# Mutating an antibody Fv against a phage tail assembly protein

The starting design is an antibody Fv set against a phage tail assembly protein from Gammaproteobacteria. Every structure and outcome here is computed from a modelled interface, not measured.

Target: MSKENVVTLEKPIKRGEQEITEVTLIKPTAGTLRGVGLAAVASSEVDALIKVLPRMTAPNLTEQEIATLELPDFVALAGKVVGFLSPSSVQ

Starting design: VH: QVQLQQWGAGLLKPSETLSLTCAVYGGSFSGYYWSWIRQPPGKGLEWIGEIDHDGDTFYNPSLKSRVTMSVDTSKNQFSLKVSSVTAADTAVYFCARNINYGPNIDVWGKGTTVTVSS VL: QSVLTQPPSASGTPGQRVSISCSGSSSNIGLDFVWWYQQLPGTAPKLLIFDNNQRPSGVPDRFSGSKSGTSASLAISGLRSEDEADYYCAARDYSNESSVFGTGTKVTVL

Modelled complex:
Amino acid sequence: MSKENVVTLEKPIKRGEQEITEVTLIKPTAGTLRGVGLAAVASSEVDALIKVLPRMTAPNLTEQEIATLELPDFVALAGKVVGFLSPSSVQ
Amino acid sequence: QVQLQQWGAGLLKPSETLSLTCAVYGGSFSGYYWSWIRQPPGKGLEWIGEIDHDGDTFYNPSLKSRVTMSVDTSKNQFSLKVSSVTAADTAVYFCARNINYGPNIDVWGKGTTVTVSS
Amino acid sequence: QSVLTQPPSASGTPGQRVSISCSGSSSNIGLDFVWWYQQLPGTAPKLLIFDNNQRPSGVPDRFSGSKSGTSASLAISGLRSEDEADYYCAARDYSNESSVFGTGTKVTVL
Repeated sequence: MSKENVVTLEKPIKRGEQEITEVTLIKPTAGTLRGVGLAAVASSEVDALIKVLPRMTAPNLTEQEIATLELPDFVALAGKVVGFLSPSSVQ
Repeated sequence: QVQLQQWGAGLLKPSETLSLTCAVYGGSFSGYYWSWIRQPPGKGLEWIGEIDHDGDTFYNPSLKSRVTMSVDTSKNQFSLKVSSVTAADTAVYFCARNINYGPNIDVWGKGTTVTVSS
Repeated sequence: QSVLTQPPSASGTPGQRVSISCSGSSSNIGLDFVWWYQQLPGTAPKLLIFDNNQRPSGVPDRFSGSKSGTSASLAISGLRSEDEADYYCAARDYSNESSVFGTGTKVTVL
């Protein structure tokens, strides 16, 4: 919705004839994290993020697409995920 | 080419447990979501739920209390159980391969007709 | 609400264009992609359109999809008798972590 939850990929993801250049992060609920430890997500464990990101990205990215991201793009997405876990007195 | 073969008992009495199994041939089991969808006679499609390759489940909220799904990765199989069936559970049940978290289903089973007697 | 609403039927003569609407909400179509399925009589559904407007291999280009806001549309141009089938939209609903199918539209070729 707002641009604060959008990541522009440095290297677009290819899907057939289309490219994904922007990914919107969808605010997760506890159900989004099913099967993944909250501490593992909070500490940015790579395997945890590969499992969670497909469930909270629009468009829905696959595990293989996440696993093959260049590191700057992966870190950008991870930062958004971790940001959702932080309590904020402002927002 | 990936093919899905499904089986299970097609005639049940009220209060019994529906149990269906789907086997995956010609492709990888990991990296996908494995779905069950049903279609009552003359009606539309209803998503029952799905299970990922690690065994994590997502269920239709209206069915969640009665539905259990499982995987057997050594056999490339996934299963559906629906407890306490009634006539409302009469339907054709399809297993399916879902590529994405969203319903991007590229392979469907042929369907199993399940009838719950009165 | 976890229901995608479609008209129950649509019809046209051979060669015409038929459009099928799919109405959702901000928690599903408003957030993510729409998929479309064709179900010929007595068969399992098959994927017709993915990611709003993309065609799988083997699907003719007379089938097209679009999405705007919380609604989507499937169009069939150059309608043929073999297009007589049931059509379903589908989406992920993020309010309850479930997938949802549309109510279905029967297309009749007159």

H: and L: mark the binder's heavy and light chains, and unprefixed residues are the target's. Numbering is sequential along each chain.

In CDR-H2, H:D52, H:D54 and H:D56 form salt bridges with a basic helical patch, K51 and R55. H:F58 rests on R55, and H:Y101 of CDR-H3 covers P54, R55 and N60. The light chain lies over I26, A58 and P59, while L:D51 pairs with R15. This design is the first reference, and any mutant that improves on the reference replaces it.

## Mutant 1

Q: What does H:D52→S do in CDR-H2?

A: The mutant is predicted to bind more weakly. The aspartate forms salt bridges with K51 and R55, which a neutral serine cannot make. No reliable pose emerges, so the missing charge is only a likely cause. The reference stays.

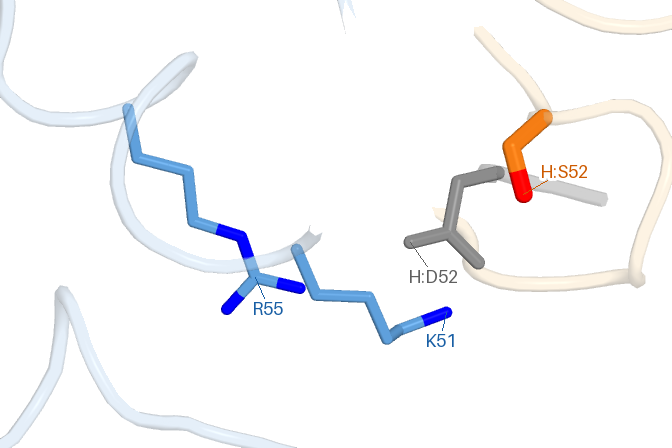
H:D52→S beside K51 and R55, with the old side chain gray, the new one orange and target residues blue. Throughout, dashed lines are the polar contacts of just the one model drawn; only those that persist from model to model count as bonds in the text.

## Mutant 2

Q: How does H:D52→W fare together with H:G102→T in CDR-H3?

A: Predicted affinity is lower, and the pose is uncertain. Tryptophan, like serine, removes the charge facing K51 and R55. H:G102 hydrogen-bonds to N60 through its backbone, which a branched threonine might constrain. Either mutation could be responsible, and neither is kept.

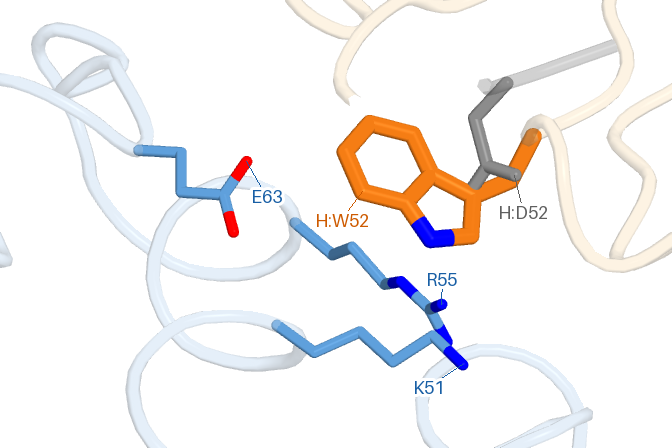
H:D52→W with K51, R55 and E63.

## Mutant 3

Q: What follows from L:Y94→L in CDR-L3?

A: Binding is predicted to weaken, so tyrosine stays. It rests against I26 and hydrogen-bonds to N60, whereas leucine offers a hydrophobic surface without ring or hydroxyl. That may be the cost, although the mutant cannot be placed reliably.

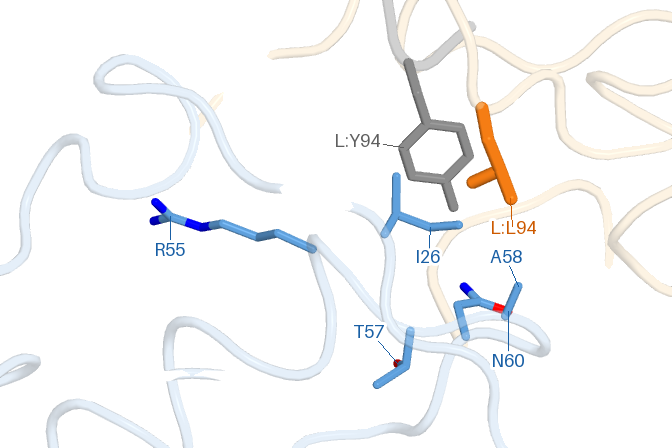
L:Y94→L with I26, R55, T57, A58 and N60.

## Mutant 4

Q: What if H:N100→S in CDR-H3 accompanies L:F33→Y in CDR-L1?

A: The pair is predicted to bind more tightly. L:Y33 keeps the phenylalanine's contact with P59 and extends to A58, while neighbouring L:D32 reaches I26. The serine only grazes N60, giving up the asparagine's hydrogen bond to its backbone, and L:E97 loses its bond to T32. Broader packing may outweigh these losses, but the credit cannot be divided. Both mutations enter the reference.

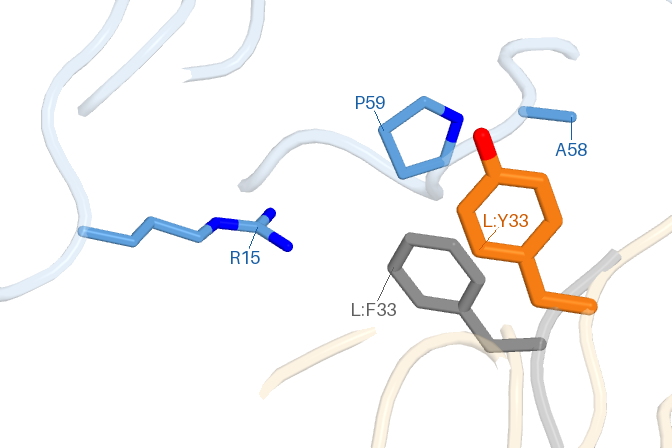
L:F33→Y with R15, A58 and P59.

## Mutant 5

Q: How does the design respond to H:Y101→E in CDR-H3?

A: Predicted affinity is far lower. In the reference, the ring lies against R55 and N60. Glutamate might seem a natural partner for arginine, but the result suggests that a broad aromatic face matters more here. There is no trustworthy pose to check this against. The mutation is dropped.

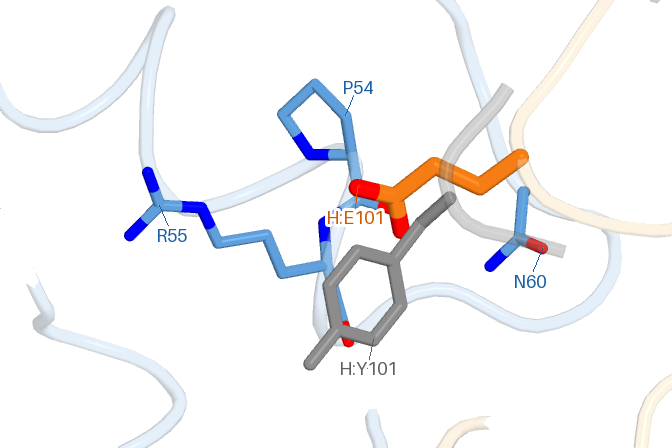
H:Y101→E with P54, R55 and N60.

## Mutant 6

Q: What comes of H:Y33→F in CDR-H1 plus L:D51→P in CDR-L2?

A: This mutant is predicted to bind much more weakly, with no dependable pose. H:Y33 only brushes P54 and R55, while L:D51 forms a salt bridge with R15. Proline removes that charge and restricts the backbone, making it a plausible but unproven cause. The reference is unchanged.

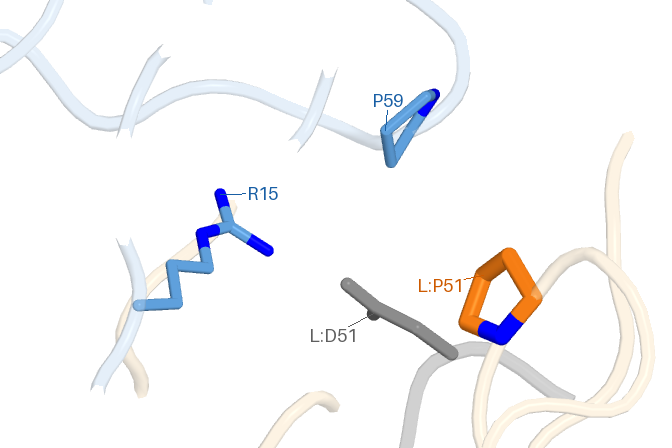
L:D51→P with R15 and P59.

## Mutant 7

Q: What is the effect of H:D54→S in CDR-H2 with L:D51→K?

A: Predicted affinity falls sharply, and both are discarded. The aspartates pair with K51 and R15 respectively. Neither replacement can do so, and lysine may also repel R15. With the pose unresolved and the mutations combined, this remains an inference.

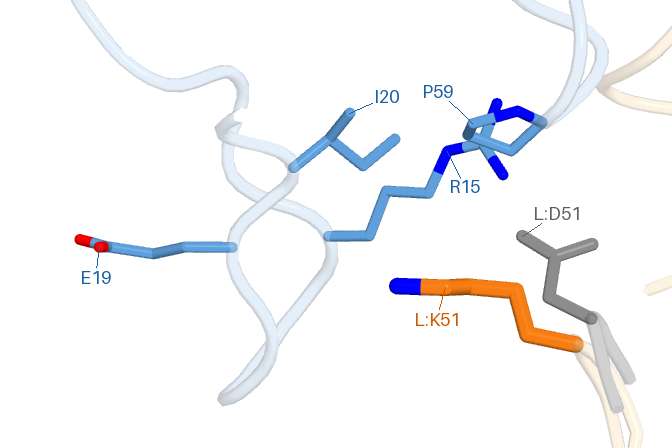
L:D51→K with R15, E19, I20 and P59.

## Mutant 8

Q: How does H:T57→M in CDR-H2 do alongside L:D51→P?

A: Much weaker binding is predicted, and the reference stands. H:T57 makes only glancing contact with R34, and the methionine's placement is unknown because the complex is not modelled reliably. Every mutant lacking L:D51 fares badly, which points to its salt bridge with R15, though each carries another mutation.

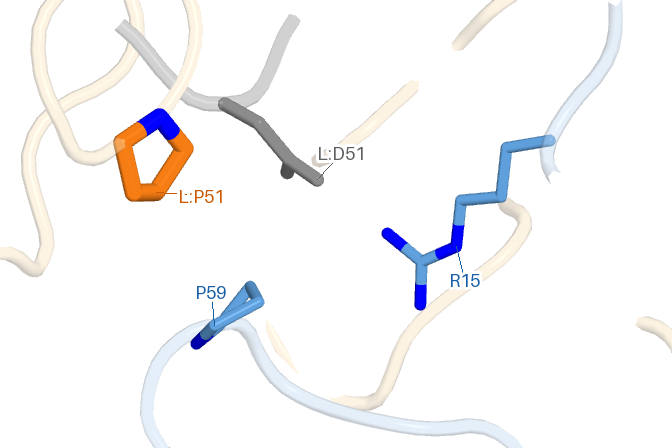
L:D51→P beside R15 and P59.

## Mutant 9

Q: What happens when H:Y101→F and L:Y33→F each remove a hydroxyl?

A: The mutant is predicted to bind more weakly. H:F101 still lies against R55 and N60, but L:F33 holds P59 without A58. L:D32 loses its I26 contact and its hydrogen bond to N60, and L:E97 leaves G31. The visible losses are in the light chain, yet either hydroxyl could matter. Both tyrosines remain.

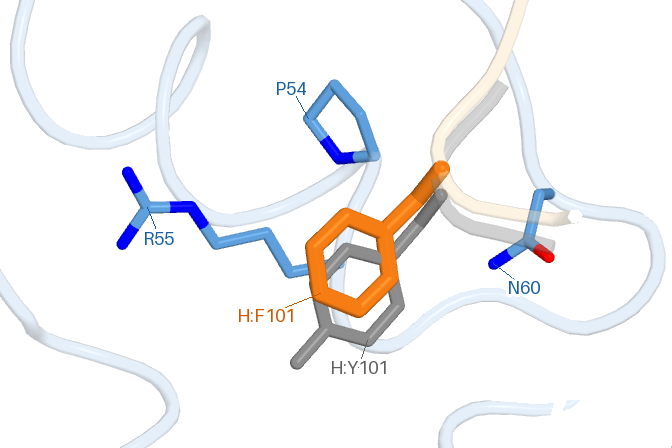
H:Y101→F with P54, R55 and N60.

## Mutant 10

Q: What results from H:T57→A in CDR-H2 with H:I99→L in CDR-H3?

A: Predicted affinity is higher. H:A57 makes a backbone hydrogen bond to R34, which the threonine only skims, and H:L99 stays as marginal to T62 as the isoleucine. Elsewhere, H:Y101 gains P54, L:L31 meets I26, and L:Y94 bonds to the backbone of target T57. In exchange, the H:D56 salt bridge to R55, the H:G102 bond to N60 and the L:D32 contact with I26 disappear. The benefit may come from the interface resettling, and neither mutation can claim it alone. Both are carried forward.

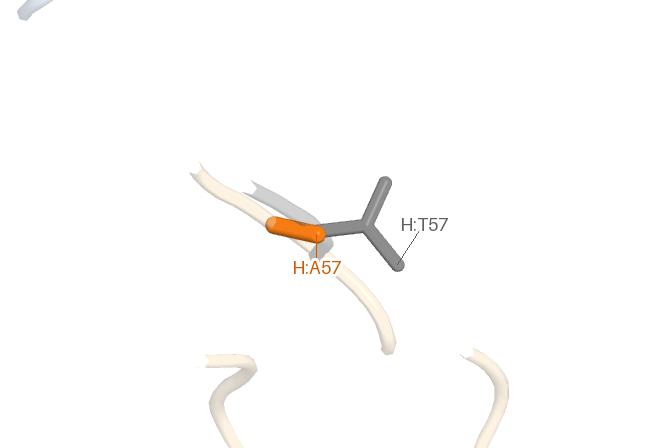
H:T57→A, with no target residue close enough to be drawn.

## Mutant 11

Q: What does L:D32→Q do in CDR-L1?

A: It lowers predicted affinity greatly. The aspartate sits against P59 and N60 and hydrogen-bonds to the N60 backbone. The longer glutamine instead lies on I26 and A58, bonding to N60 and the backbone of target T57. Despite some gains elsewhere, the newly acquired contacts of H:Y101, L:L31 and L:Y94 vanish. A short acid seems to fit this loop better, and it is retained.

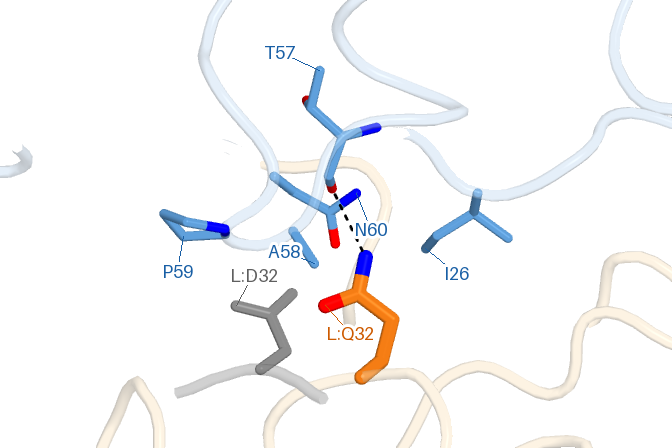
L:D32→Q with I26, T57, A58, P59 and N60.

## Mutant 12

Q: How does L:E97→L fare in CDR-L3?

A: The mutant is predicted to bind more tightly. Glutamate touches T32 and hydrogen-bonds to it, while leucine keeps only the packing. A nonpolar side chain may suit this spot because it avoids the cost of drawing a charge partly out of water. This becomes the reference.

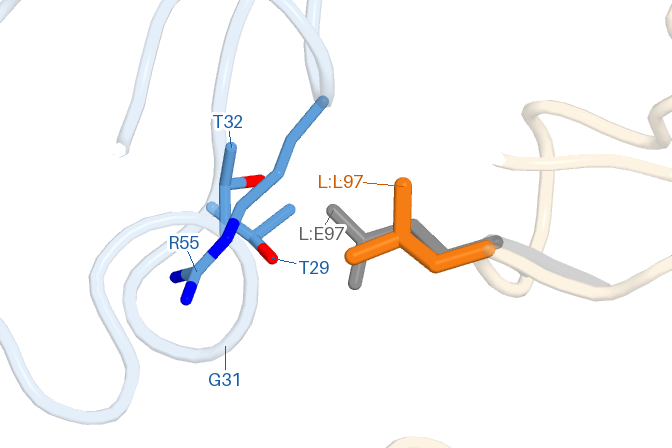
L:E97→L with T29, G31, T32 and R55.

## Mutant 13

Q: What if L:D32→Y places an aromatic ring in CDR-L1?

A: Predicted binding is far weaker. Tyrosine gives up P59 but spreads over I26, T57, A58 and N60, with hydrogen bonds to T57 and N60. Other contacts appear too, yet H:S100 leaves T62, and the hydrogen bonds from H:Y101 to R55 and L:N53 to Q18 break. As with glutamine, a larger neutral residue seems to gain local contacts at the expense of the wider fit. Aspartate stays.

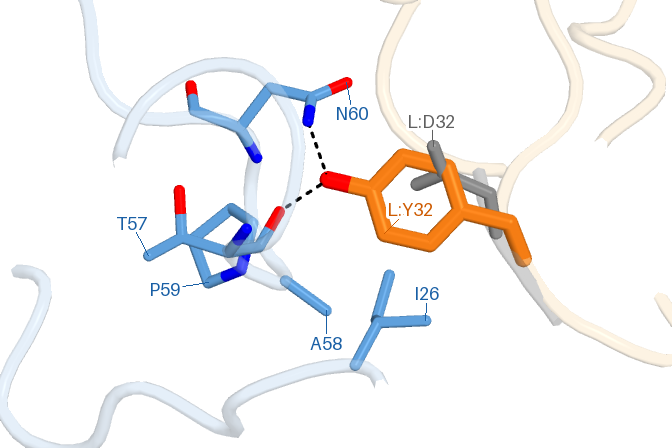
L:D32→Y with I26, T57, A58, P59 and N60, the old binder laid onto the new pose.

## Mutant 14

Q: What follows from H:S100→D in CDR-H3?

A: Predicted affinity is much lower, so serine is kept. It nestles against N60 and T62, whereas aspartate retains N60 and trades T62 for a salt bridge with R15. H:Y101 and L:Y94 gain contact with N60, but L:D32 no longer packs there. L:N53 and L:Q54 lose their bonds to Q18 and the R15 backbone respectively, and H:D52 approaches the like-charged E63. The new salt bridge apparently cannot pay for this rearrangement.

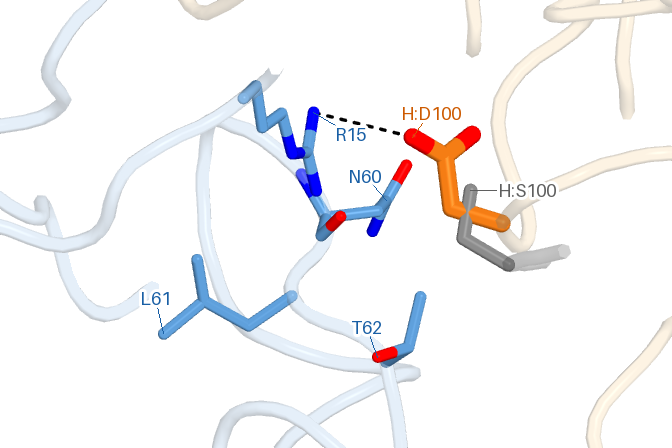
H:S100→D with R15, N60, L61 and T62.

## Mutant 15

Q: What is the effect of L:Y33→F with L:L97→D?

A: The pair is predicted to bind far more weakly and is set aside. The ring still meets P59, and L:D97 exchanges packing on T32 for a salt bridge with R34. However, L:D32 loses its hold on N60, H:S100 leaves T62, and H:D52 again nears E63. The result fits a preference for L:Y33 and for an uncharged L:97, without separating them.

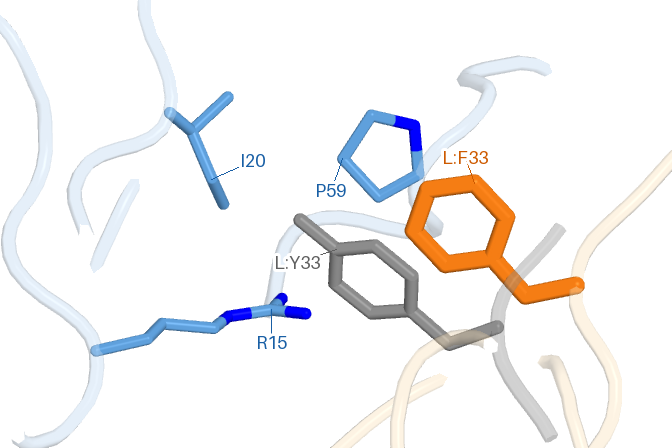
L:Y33→F with R15, I20 and P59.

## The final design and what the target wants

The best design is mutant 12, carrying H:T57→A, H:I99→L, H:N100→S, L:F33→Y and L:E97→L. Its predicted affinity is far higher than the start's, and its interface is modelled with confidence.

Final design: VH: QVQLQQWGAGLLKPSETLSLTCAVYGGSFSGYYWSWIRQPPGKGLEWIGEIDHDGDAFYNPSLKSRVTMSVDTSKNQFSLKVSSVTAADTAVYFCARNLSYGPNIDVWGKGTTVTVSS VL: QSVLTQPPSASGTPGQRVSISCSGSSSNIGLDYVWWYQQLPGTAPKLLIFDNNQRPSGVPDRFSGSKSGTSASLAISGLRSEDEADYYCAARDYSNLSSVFGTGTKVTVL

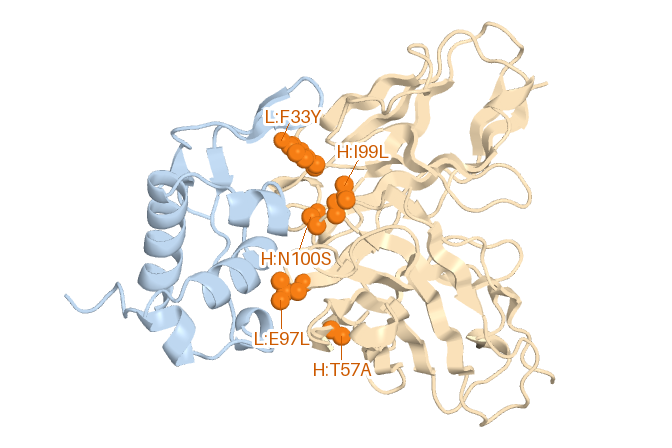
The final complex, with the target pale blue, the binder pale orange and side chains that differ from the start as orange spheres.

The predictions favor acids opposite K51, at H:D52, H:D54 and H:D56, and opposite R15, at L:D51. They favor aromatic rings along the stretch from P54 to N60: H:F58 and H:Y101 on R55, L:Y33 on P59, and L:Y94 on T57, A58 and nearby I26. Beside N60, they prefer a short acid at L:32 and a small neutral serine at H:100. Against T32, leucine does better than an acid at L:97. H:A57 and H:L99 are supported only as a pair.

The predictions argue against removing those acids, replacing H:Y101 or L:Y94 with nonaromatic residues, enlarging L:D32 or putting an acid at H:100. An added salt bridge or extra packing is no guarantee of higher predicted affinity when it disturbs the contacts around it.